Binder substitutions against the toxin Doc

The target is the toxin Doc from Myxococcia.

Target sequence: MSDPLFLDVDDVLLIHEEQLATYGGAAGIRDIGLLESAVAMPRASAGGELAHEDLFAMAAAYAFHIAQNQPFVDGNKRTGLLAAIVFLDLNGISISDPAGGLYDAMIAVAERRLDKAALATQFRHLAAGFGGA

Starting minibinder: MSQKEKIIIIIFEILVRQFGNNEKDPNIFFFFYRVFRDNGMDDYLKEFSFYFRPKIKKKFNYDDDDDFFLYIP

This is the structural model for those sequences.
Amino acid sequence: MSDPLFLDVDDVLLIHEEQLATYGGAAGIRDIGLLESAVAMPRASAGGELAHEDLFAMAAAYAFHIAQNQPFVDGNKRTGLLAAIVFLDLNGISISDPAGGLYDAMIAVAERRLDKAALATQFRHLAAGFGGA
Amino acid sequence: MSQKEKIIIIIFEILVRQFGNNEKDPNIFFFFYRVFRDNGMDDYLKEFSFYFRPKIKKKFNYDDDDDFFLYIP
Repeated sequence: MSDPLFLDVDDVLLIHEEQLATYGGAAGIRDIGLLESAVAMPRASAGGELAHEDLFAMAAAYAFHIAQNQPFVDGNKRTGLLAAIVFLDLNGISISDPAGGLYDAMIAVAERRLDKAALATQFRHLAAGFGGA
Repeated sequence: MSQKEKIIIIIFEILVRQFGNNEKDPNIFFFFYRVFRDNGMDDYLKEFSFYFRPKIKKKFNYDDDDDFFLYIP
């Protein structure tokens, strides 16, 4: 497989608009710089090395940083989570969360009770339980 | 197919699969109709219009947009 296919700002804006259409909430971007920062994190490098080791860590970076930066007026947790799921699917990984554990995880992220590495572990678990068609 | 088109399709399929589909909200329907149209996804637009329509059981006002879709084959 080649390099990961990353979402850009426009892709996340489309996801946000879809989430408002589906679940409601106030429209608007509170801070475009915070959105740009969050969207840049999955491909970030430090000291010339990738900061995120695999697709699950990159997906968690989307979810974590969008939810914590709160760039939108409303829907930051939902948008962050769906961006992570879309990123994984775009890169060939489907996940399912029938128990709803990811919504509880996103609440914990927003309340600063769950870190990015722990979120990546949850994505990995869900992919292992779903994968293998 | 462009990456943007793939992302649109992925969002649509995730919504349908993961969040249920017992009765479709007109706002969701119009969102995807507009997105497919604006991105030139004509084949997907035709399939969407025939297979993913809201149920029609009321004689209500602003929901006439759903009837309008059924009117356009």

All structures and outcomes here come from computer prediction, and real binding may differ.

Round 1. Changing the binder's isoleucine 10 to histidine and leucine 15 to tyrosine leaves computed binding about level. Both sit in the first helix. His10 keeps the target's Asp89 and Leu90 but lets go of Val86, while Tyr15 rests on the target's Thr22 instead of Glu18. The starting design stays.

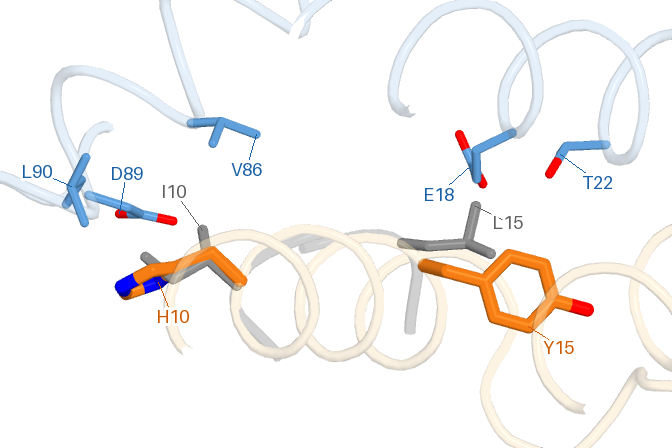
Isoleucine 10 to histidine and leucine 15 to tyrosine near target Glu18, Thr22, Val86, Asp89 and Leu90, with old side chains gray, new ones orange and target residues blue. Each close-up shows one of several predicted models, with close polar atoms joined by dashes; the discussion ignores those that don't recur across predictions.

Round 2. Isoleucine 8 to valine with arginine 17 to glutamine is computed to be unfavorable. Val8 still meets the target's Leu14, but Gln17 gives up arginine's faint contact with target Asp89 and Ile95. Binder Ile7, Ile11 and Ile14 also lose nonpolar contacts, suggesting a looser first helix. Neither substitution is kept.

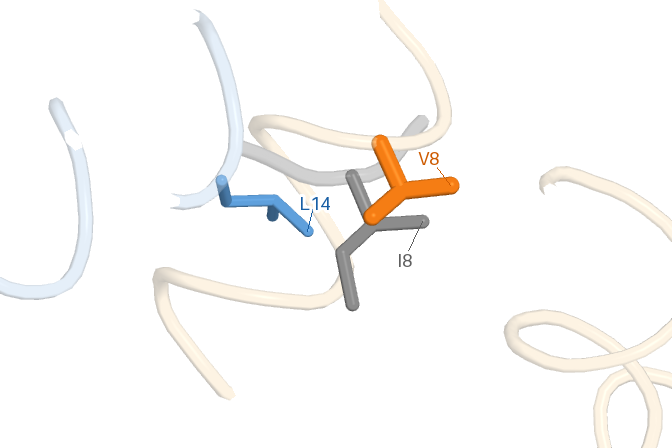
Isoleucine 8 to valine beside target Leu14.

Round 3. With lysine 4 to glutamate, leucine 15 to asparagine, phenylalanine 31 to leucine and arginine 34 to lysine, computed binding goes down. In the second helix, Phe31 lay across the target's Leu14, Glu17, Glu18 and Ala21, whereas leucine only grazes Leu14. Lys34 loses the salt bridge to target Glu17, and the binder moves. Asn15's new hydrogen bond to target Glu18 apparently cannot compensate, and the set is dropped.

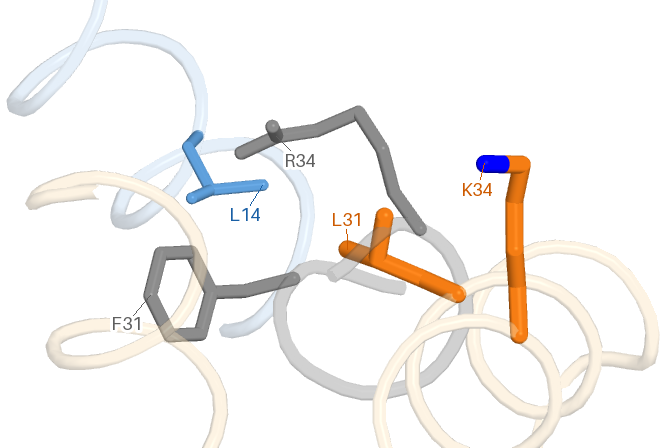
Phenylalanine 31 to leucine and arginine 34 to lysine with target Leu14, the old binder overlaid on the new pose.

Round 4. Leucine 15 to isoleucine is expected to help. Both side chains lie against the target's Glu18, so the contacts don't explain the gain, though the shape of the branching may matter. This becomes the best design so far.

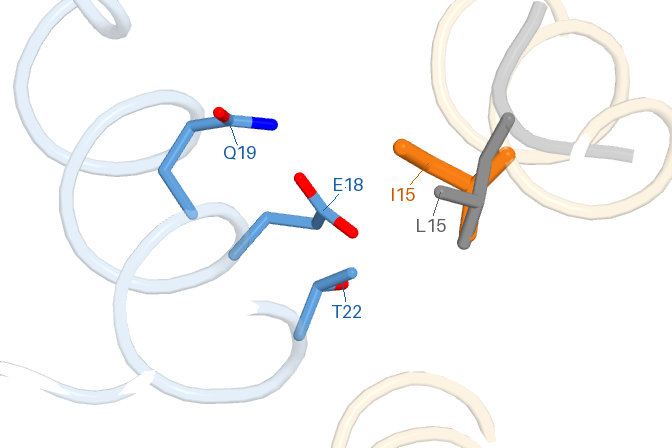
Leucine 15 to isoleucine near target Glu18, Gln19 and Thr22.

Round 5. Isoleucine 7 to valine makes little difference to the calculation. The shorter side chain keeps the target's Asp11 but loses Leu7 and Leu90. Binder Lys6 picks up Leu90 and Gln3 hydrogen-bonds to Asp11, perhaps offsetting that. Ile7 stays.

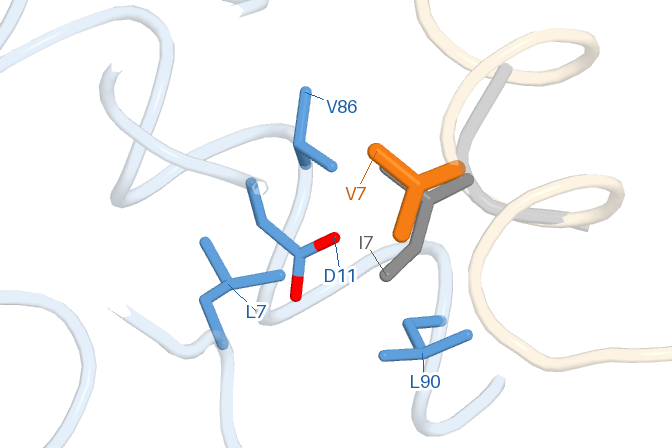
Isoleucine 7 to valine among target Leu7, Asp11, Val86 and Leu90.

Round 6. Isoleucine 11 to leucine, isoleucine 15 to alanine, phenylalanine 19 to isoleucine and phenylalanine 68 to histidine together leave predicted binding much the same. Leu11 trades the target's Glu18 for the nonpolar Leu82 and Val86. Meanwhile Ala15 only brushes Glu18, positions 19 and 68 release target Thr22 and Tyr23, and the binder resettles. Gains and losses may cancel, and nothing is kept.

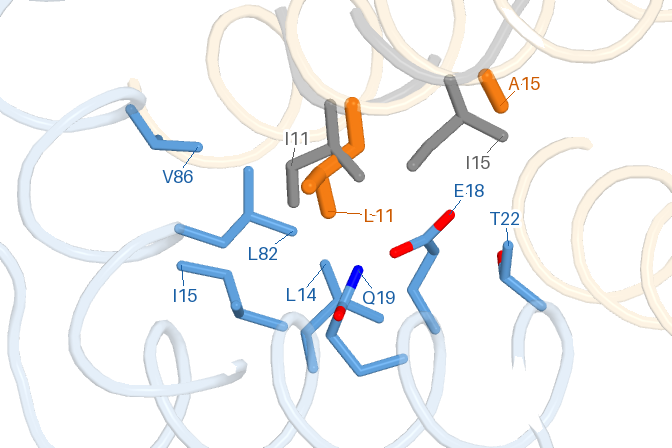
Isoleucine 11 to leucine and isoleucine 15 to alanine near target Leu14, Ile15, Glu18, Leu82 and Val86.

Round 7. The calculation disfavors isoleucine 8 to leucine. This first-helix position goes from skimming the target's Leu14 to sitting firmly against it, so the contacts offer no explanation. Ile8 remains.

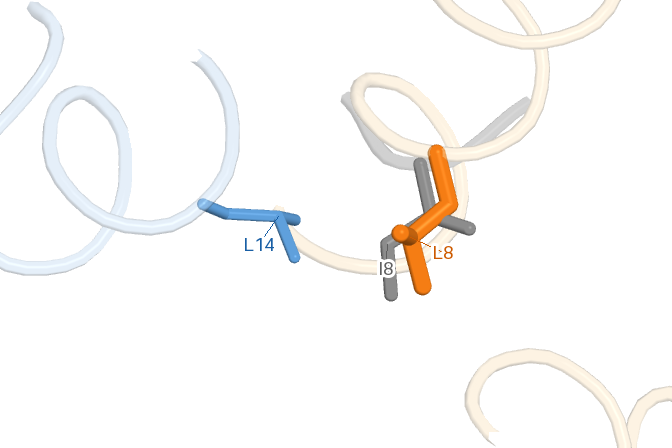
Isoleucine 8 to leucine beside target Leu14.

Round 8. For isoleucine 11 to leucine with aspartate 25 to proline, computed binding goes up. Leu11 keeps the target's Leu14, Ile15 and Glu18 and adds Leu82. Pro25, in the loop before the second helix, lightly touches target Ala21 and Thr22, where aspartate made no lasting contact. Better nonpolar filling or a stiffer loop could be responsible. Both enter the best design so far.

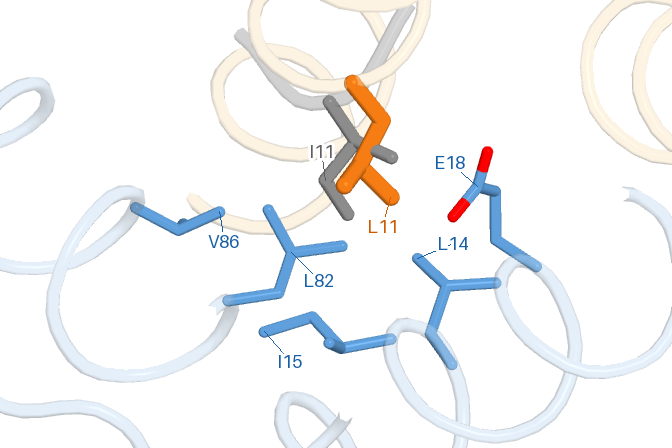
Isoleucine 11 to leucine among target Leu14, Ile15, Glu18, Leu82 and Val86.

Round 9. Isoleucine 10 to lysine is expected to hurt. Lysine forms a salt bridge with the target's Asp89 but gives up isoleucine's contacts with Val86 and Leu90. In this setting, the charge pair seems not to repay the lost nonpolar packing, so Ile10 stays.

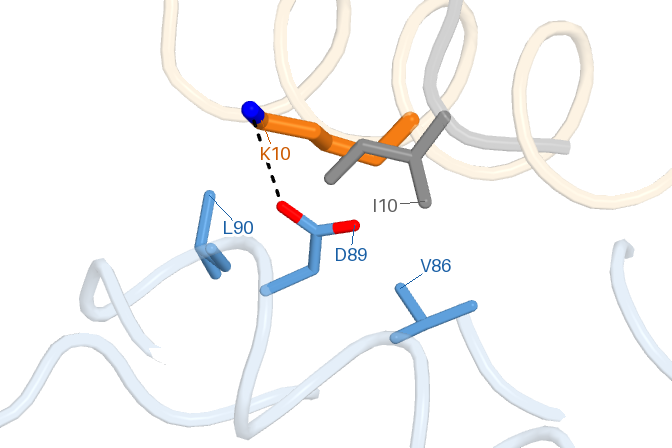
Isoleucine 10 to lysine near target Val86, Asp89 and Leu90.

Round 10. Computed binding holds roughly steady with isoleucine 14 to phenylalanine, phenylalanine 68 to glutamate, phenylalanine 69 to glutamate and proline 73 to glycine. The larger Phe14 presses on the target's Leu82, Ile85 and Asp89. The binder's tail, however, loses target Arg78, a faint touch on Tyr23 and a backbone hydrogen bond to Ser96, and the pose drifts. These effects may balance, and none of the substitutions is adopted.

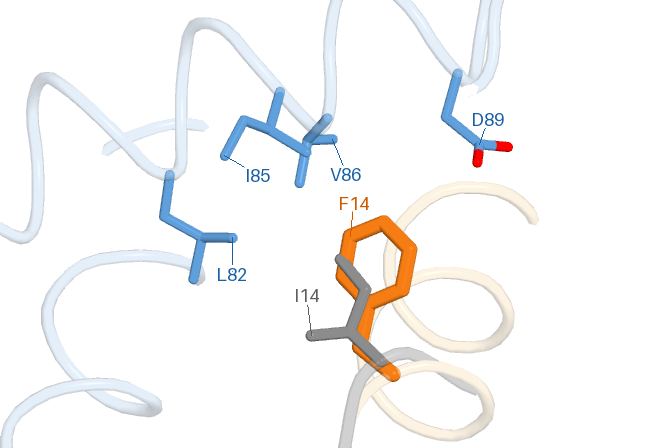
Isoleucine 14 to phenylalanine near target Leu82, Ile85, Val86 and Asp89.

Round 11. Lysine 6 to arginine, isoleucine 14 to leucine, phenylalanine 32 to glutamate and arginine 34 to glutamate send computed binding sharply down. Arg6 keeps the target's Leu90 and Leu14 meets its Ile85, but the second helix loses both Phe32's contact with target Glu18 and the salt bridge to Glu17. New negative charges probably suit this acidic stretch poorly. The set is discarded.

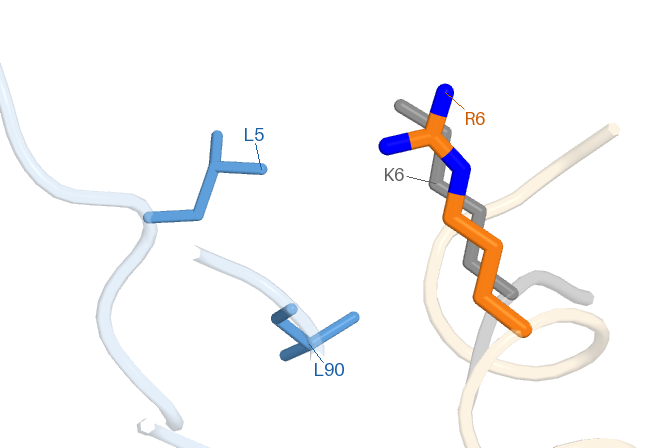
Lysine 6 to arginine near target Leu5 and Leu90.

Round 12. Lysine 24 to isoleucine is computed to be about neutral. Neither residue holds a contact with the target from this loop position, although some first-helix contacts rearrange. The best design so far is unchanged.

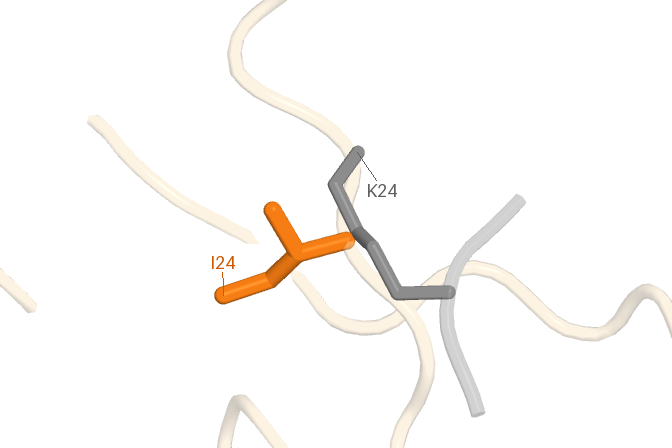
Lysine 24 to isoleucine, with no target residue close enough to draw.

Round 13. The calculation strongly disfavors lysine 6 to leucine, isoleucine 28 to valine, phenylalanine 32 to valine and phenylalanine 68 to serine. The binder docks in a different way: position 6 leaves the target's Leu90 for Glu18, Thr22, Tyr23 and Leu82, while position 28 moves from Thr22 to Leu90. Both aromatic contacts disappear, which may help unseat the original arrangement. Nothing carries forward.

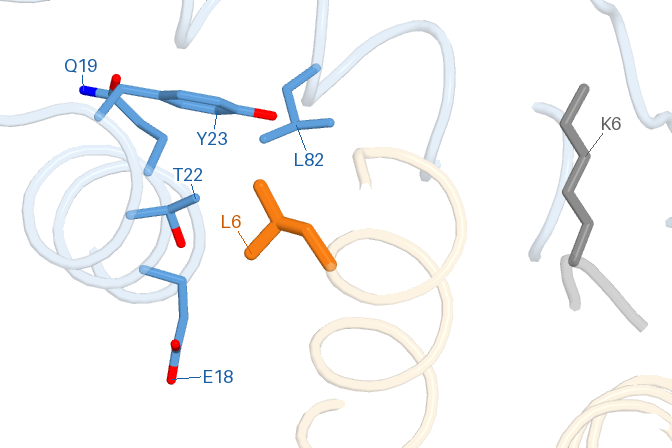
Lysine 6 to leucine near target Glu18, Thr22, Tyr23 and Leu82, the old binder overlaid on the new pose.

Round 14. Phenylalanine 32 to proline is expected to hurt a great deal. The contact with the target's Glu18 vanishes, the binder slips, and its Leu11 and Ile15 lose packing too. The ring probably helps seat both helices, although proline can also disrupt a helix by itself. Phe32 stays.

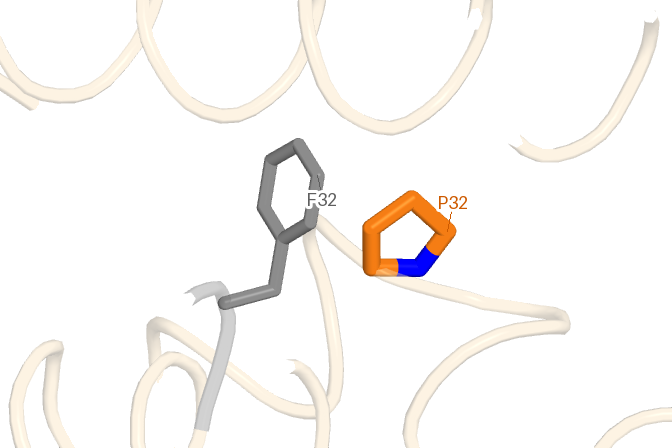
Phenylalanine 32 to proline, the old binder overlaid on the new pose, with no target residue near enough to show.

Round 15. Isoleucine 10 to alanine, isoleucine 28 to alanine, phenylalanine 32 to leucine and aspartate 65 to asparagine are computed to be highly unfavorable. Ala10 loses the target's Val86 and Leu90, Ala28 keeps Thr22, and position 65 stays clear of the target. Even nonpolar Leu32 fails to hold target Glu18, and the binder is displaced. Losing Phe32 is again a suspect, and the set is dropped.

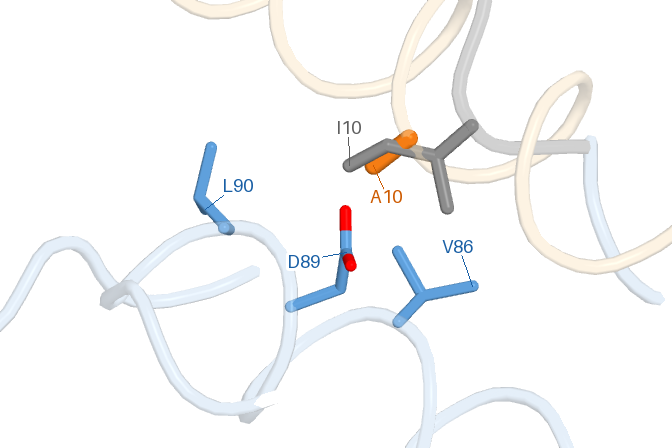
Isoleucine 10 to alanine near target Val86, Asp89 and Leu90.

Round 16. With isoleucine 28 to valine, phenylalanine 31 to histidine, arginine 34 to lysine and isoleucine 72 to leucine, computed binding goes down. Val28 keeps the target's Thr22, and His31 hydrogen-bonds to its Glu18 but loses Leu14 and Glu17. Lysine again misses the Glu17 salt bridge. In the tail, Leu72 releases target Ile85 and a backbone hydrogen bond with Asp97. The pose moves and blame cannot be divided, so all are left behind.

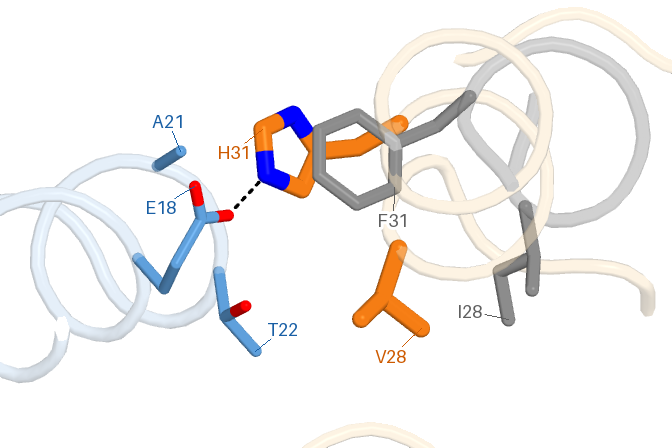
Phenylalanine 31 to histidine and isoleucine 28 to valine near target Glu18, Ala21 and Thr22, the old binder overlaid on the new pose.

Round 17. The calculation favors isoleucine 10 to lysine, glutamate 23 to aspartate, lysine 24 to isoleucine and isoleucine 28 to alanine. Lys10 again swaps nonpolar contacts for a salt bridge to the target's Asp89, and loop positions 23 and 24 stay off the target. Ala28 keeps target Thr22 and gains a backbone hydrogen bond with Ala21, perhaps because a smaller side chain allows a closer approach. Lys10 alone was unfavorable and Ile24 alone neutral, so context seems to matter. The whole set joins the best design so far.

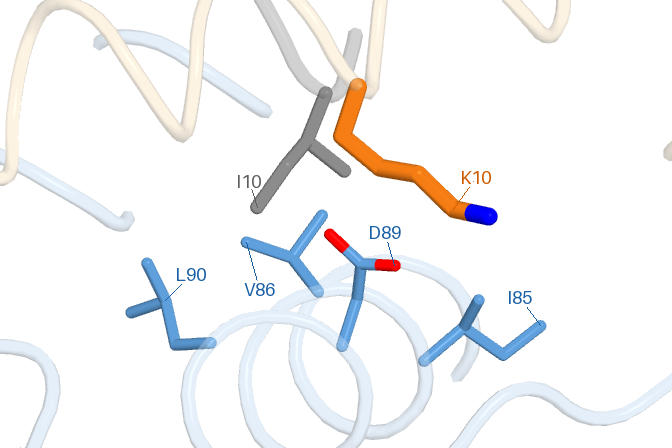
Isoleucine 10 to lysine near target Ile85, Val86, Asp89 and Leu90.

Round 18. Lysine 4 to threonine, isoleucine 15 to alanine, phenylalanine 60 to arginine and aspartate 67 to serine scarcely move computed binding. Thr4 and Ala15 loosen their hold on the target's Leu14, Glu18 and Thr22, while the other two positions had only glancing contacts to lose. The contacts don't show why the thinner packing is tolerated, and the set is not kept.

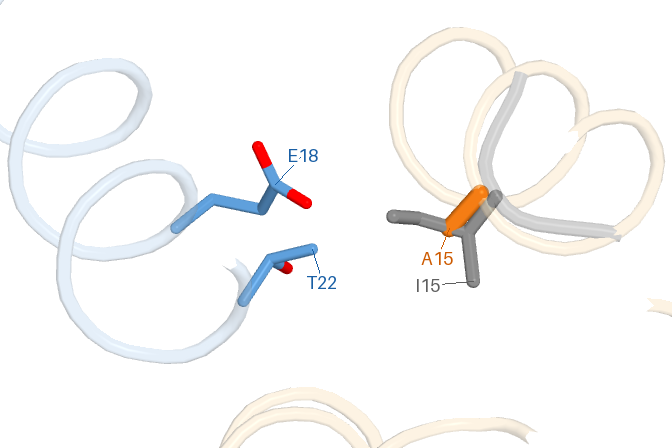
Isoleucine 15 to alanine near target Glu18 and Thr22.

The best design overall comes from round 17. It carries Lys10, Leu11, Ile15, Asp23, Ile24, Pro25 and Ala28, and is predicted to bind far better than the start, with a confidently modelled interface.

Final sequence: MSQKEKIIIKLFEIIVRQFGNNDIPPNAFFFFYRVFRDNGMDDYLKEFSFYFRPKIKKKFNYDDDDDFFLYIP

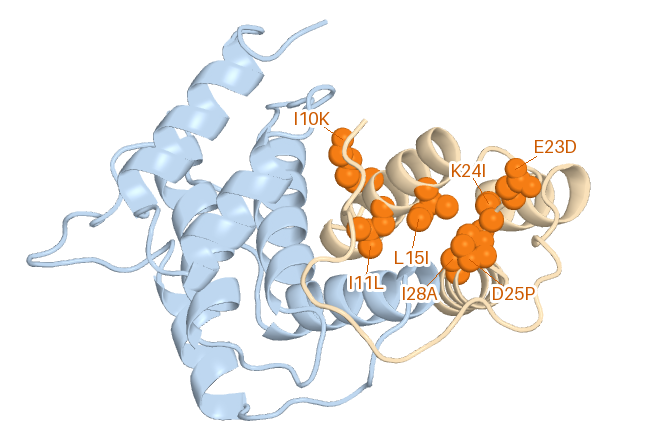
The final complex, with the target pale blue, the binder pale orange and side chains that differ from the start as orange spheres.

The predictions favor a first helix that lays aliphatic side chains along the target's Leu14, Ile15, Glu18, Leu82, Val86 and Leu90: isoleucine at binder positions 7, 8 and 15, and leucine at 11. Shape matters, since isoleucine beats leucine at both 8 and 15, though alanine at 15 is tolerated in some combinations. Lys10 facing target Asp89 and a small Ala28 beside target Ala21 and Thr22 are favored only as part of a set.

On the second helix, the predictions favor the rings of Phe31 and Phe32 over the target's Glu18 region, with Arg34 reaching its Glu17. Every design replacing Phe32 is computed to be far worse, and those replacing Phe31 or Arg34 also decline, though always alongside other substitutions. Avoid losing those rings, adding acidic residues opposite the target's Glu17 and Glu18, or assuming that a new polar contact will repay lost packing.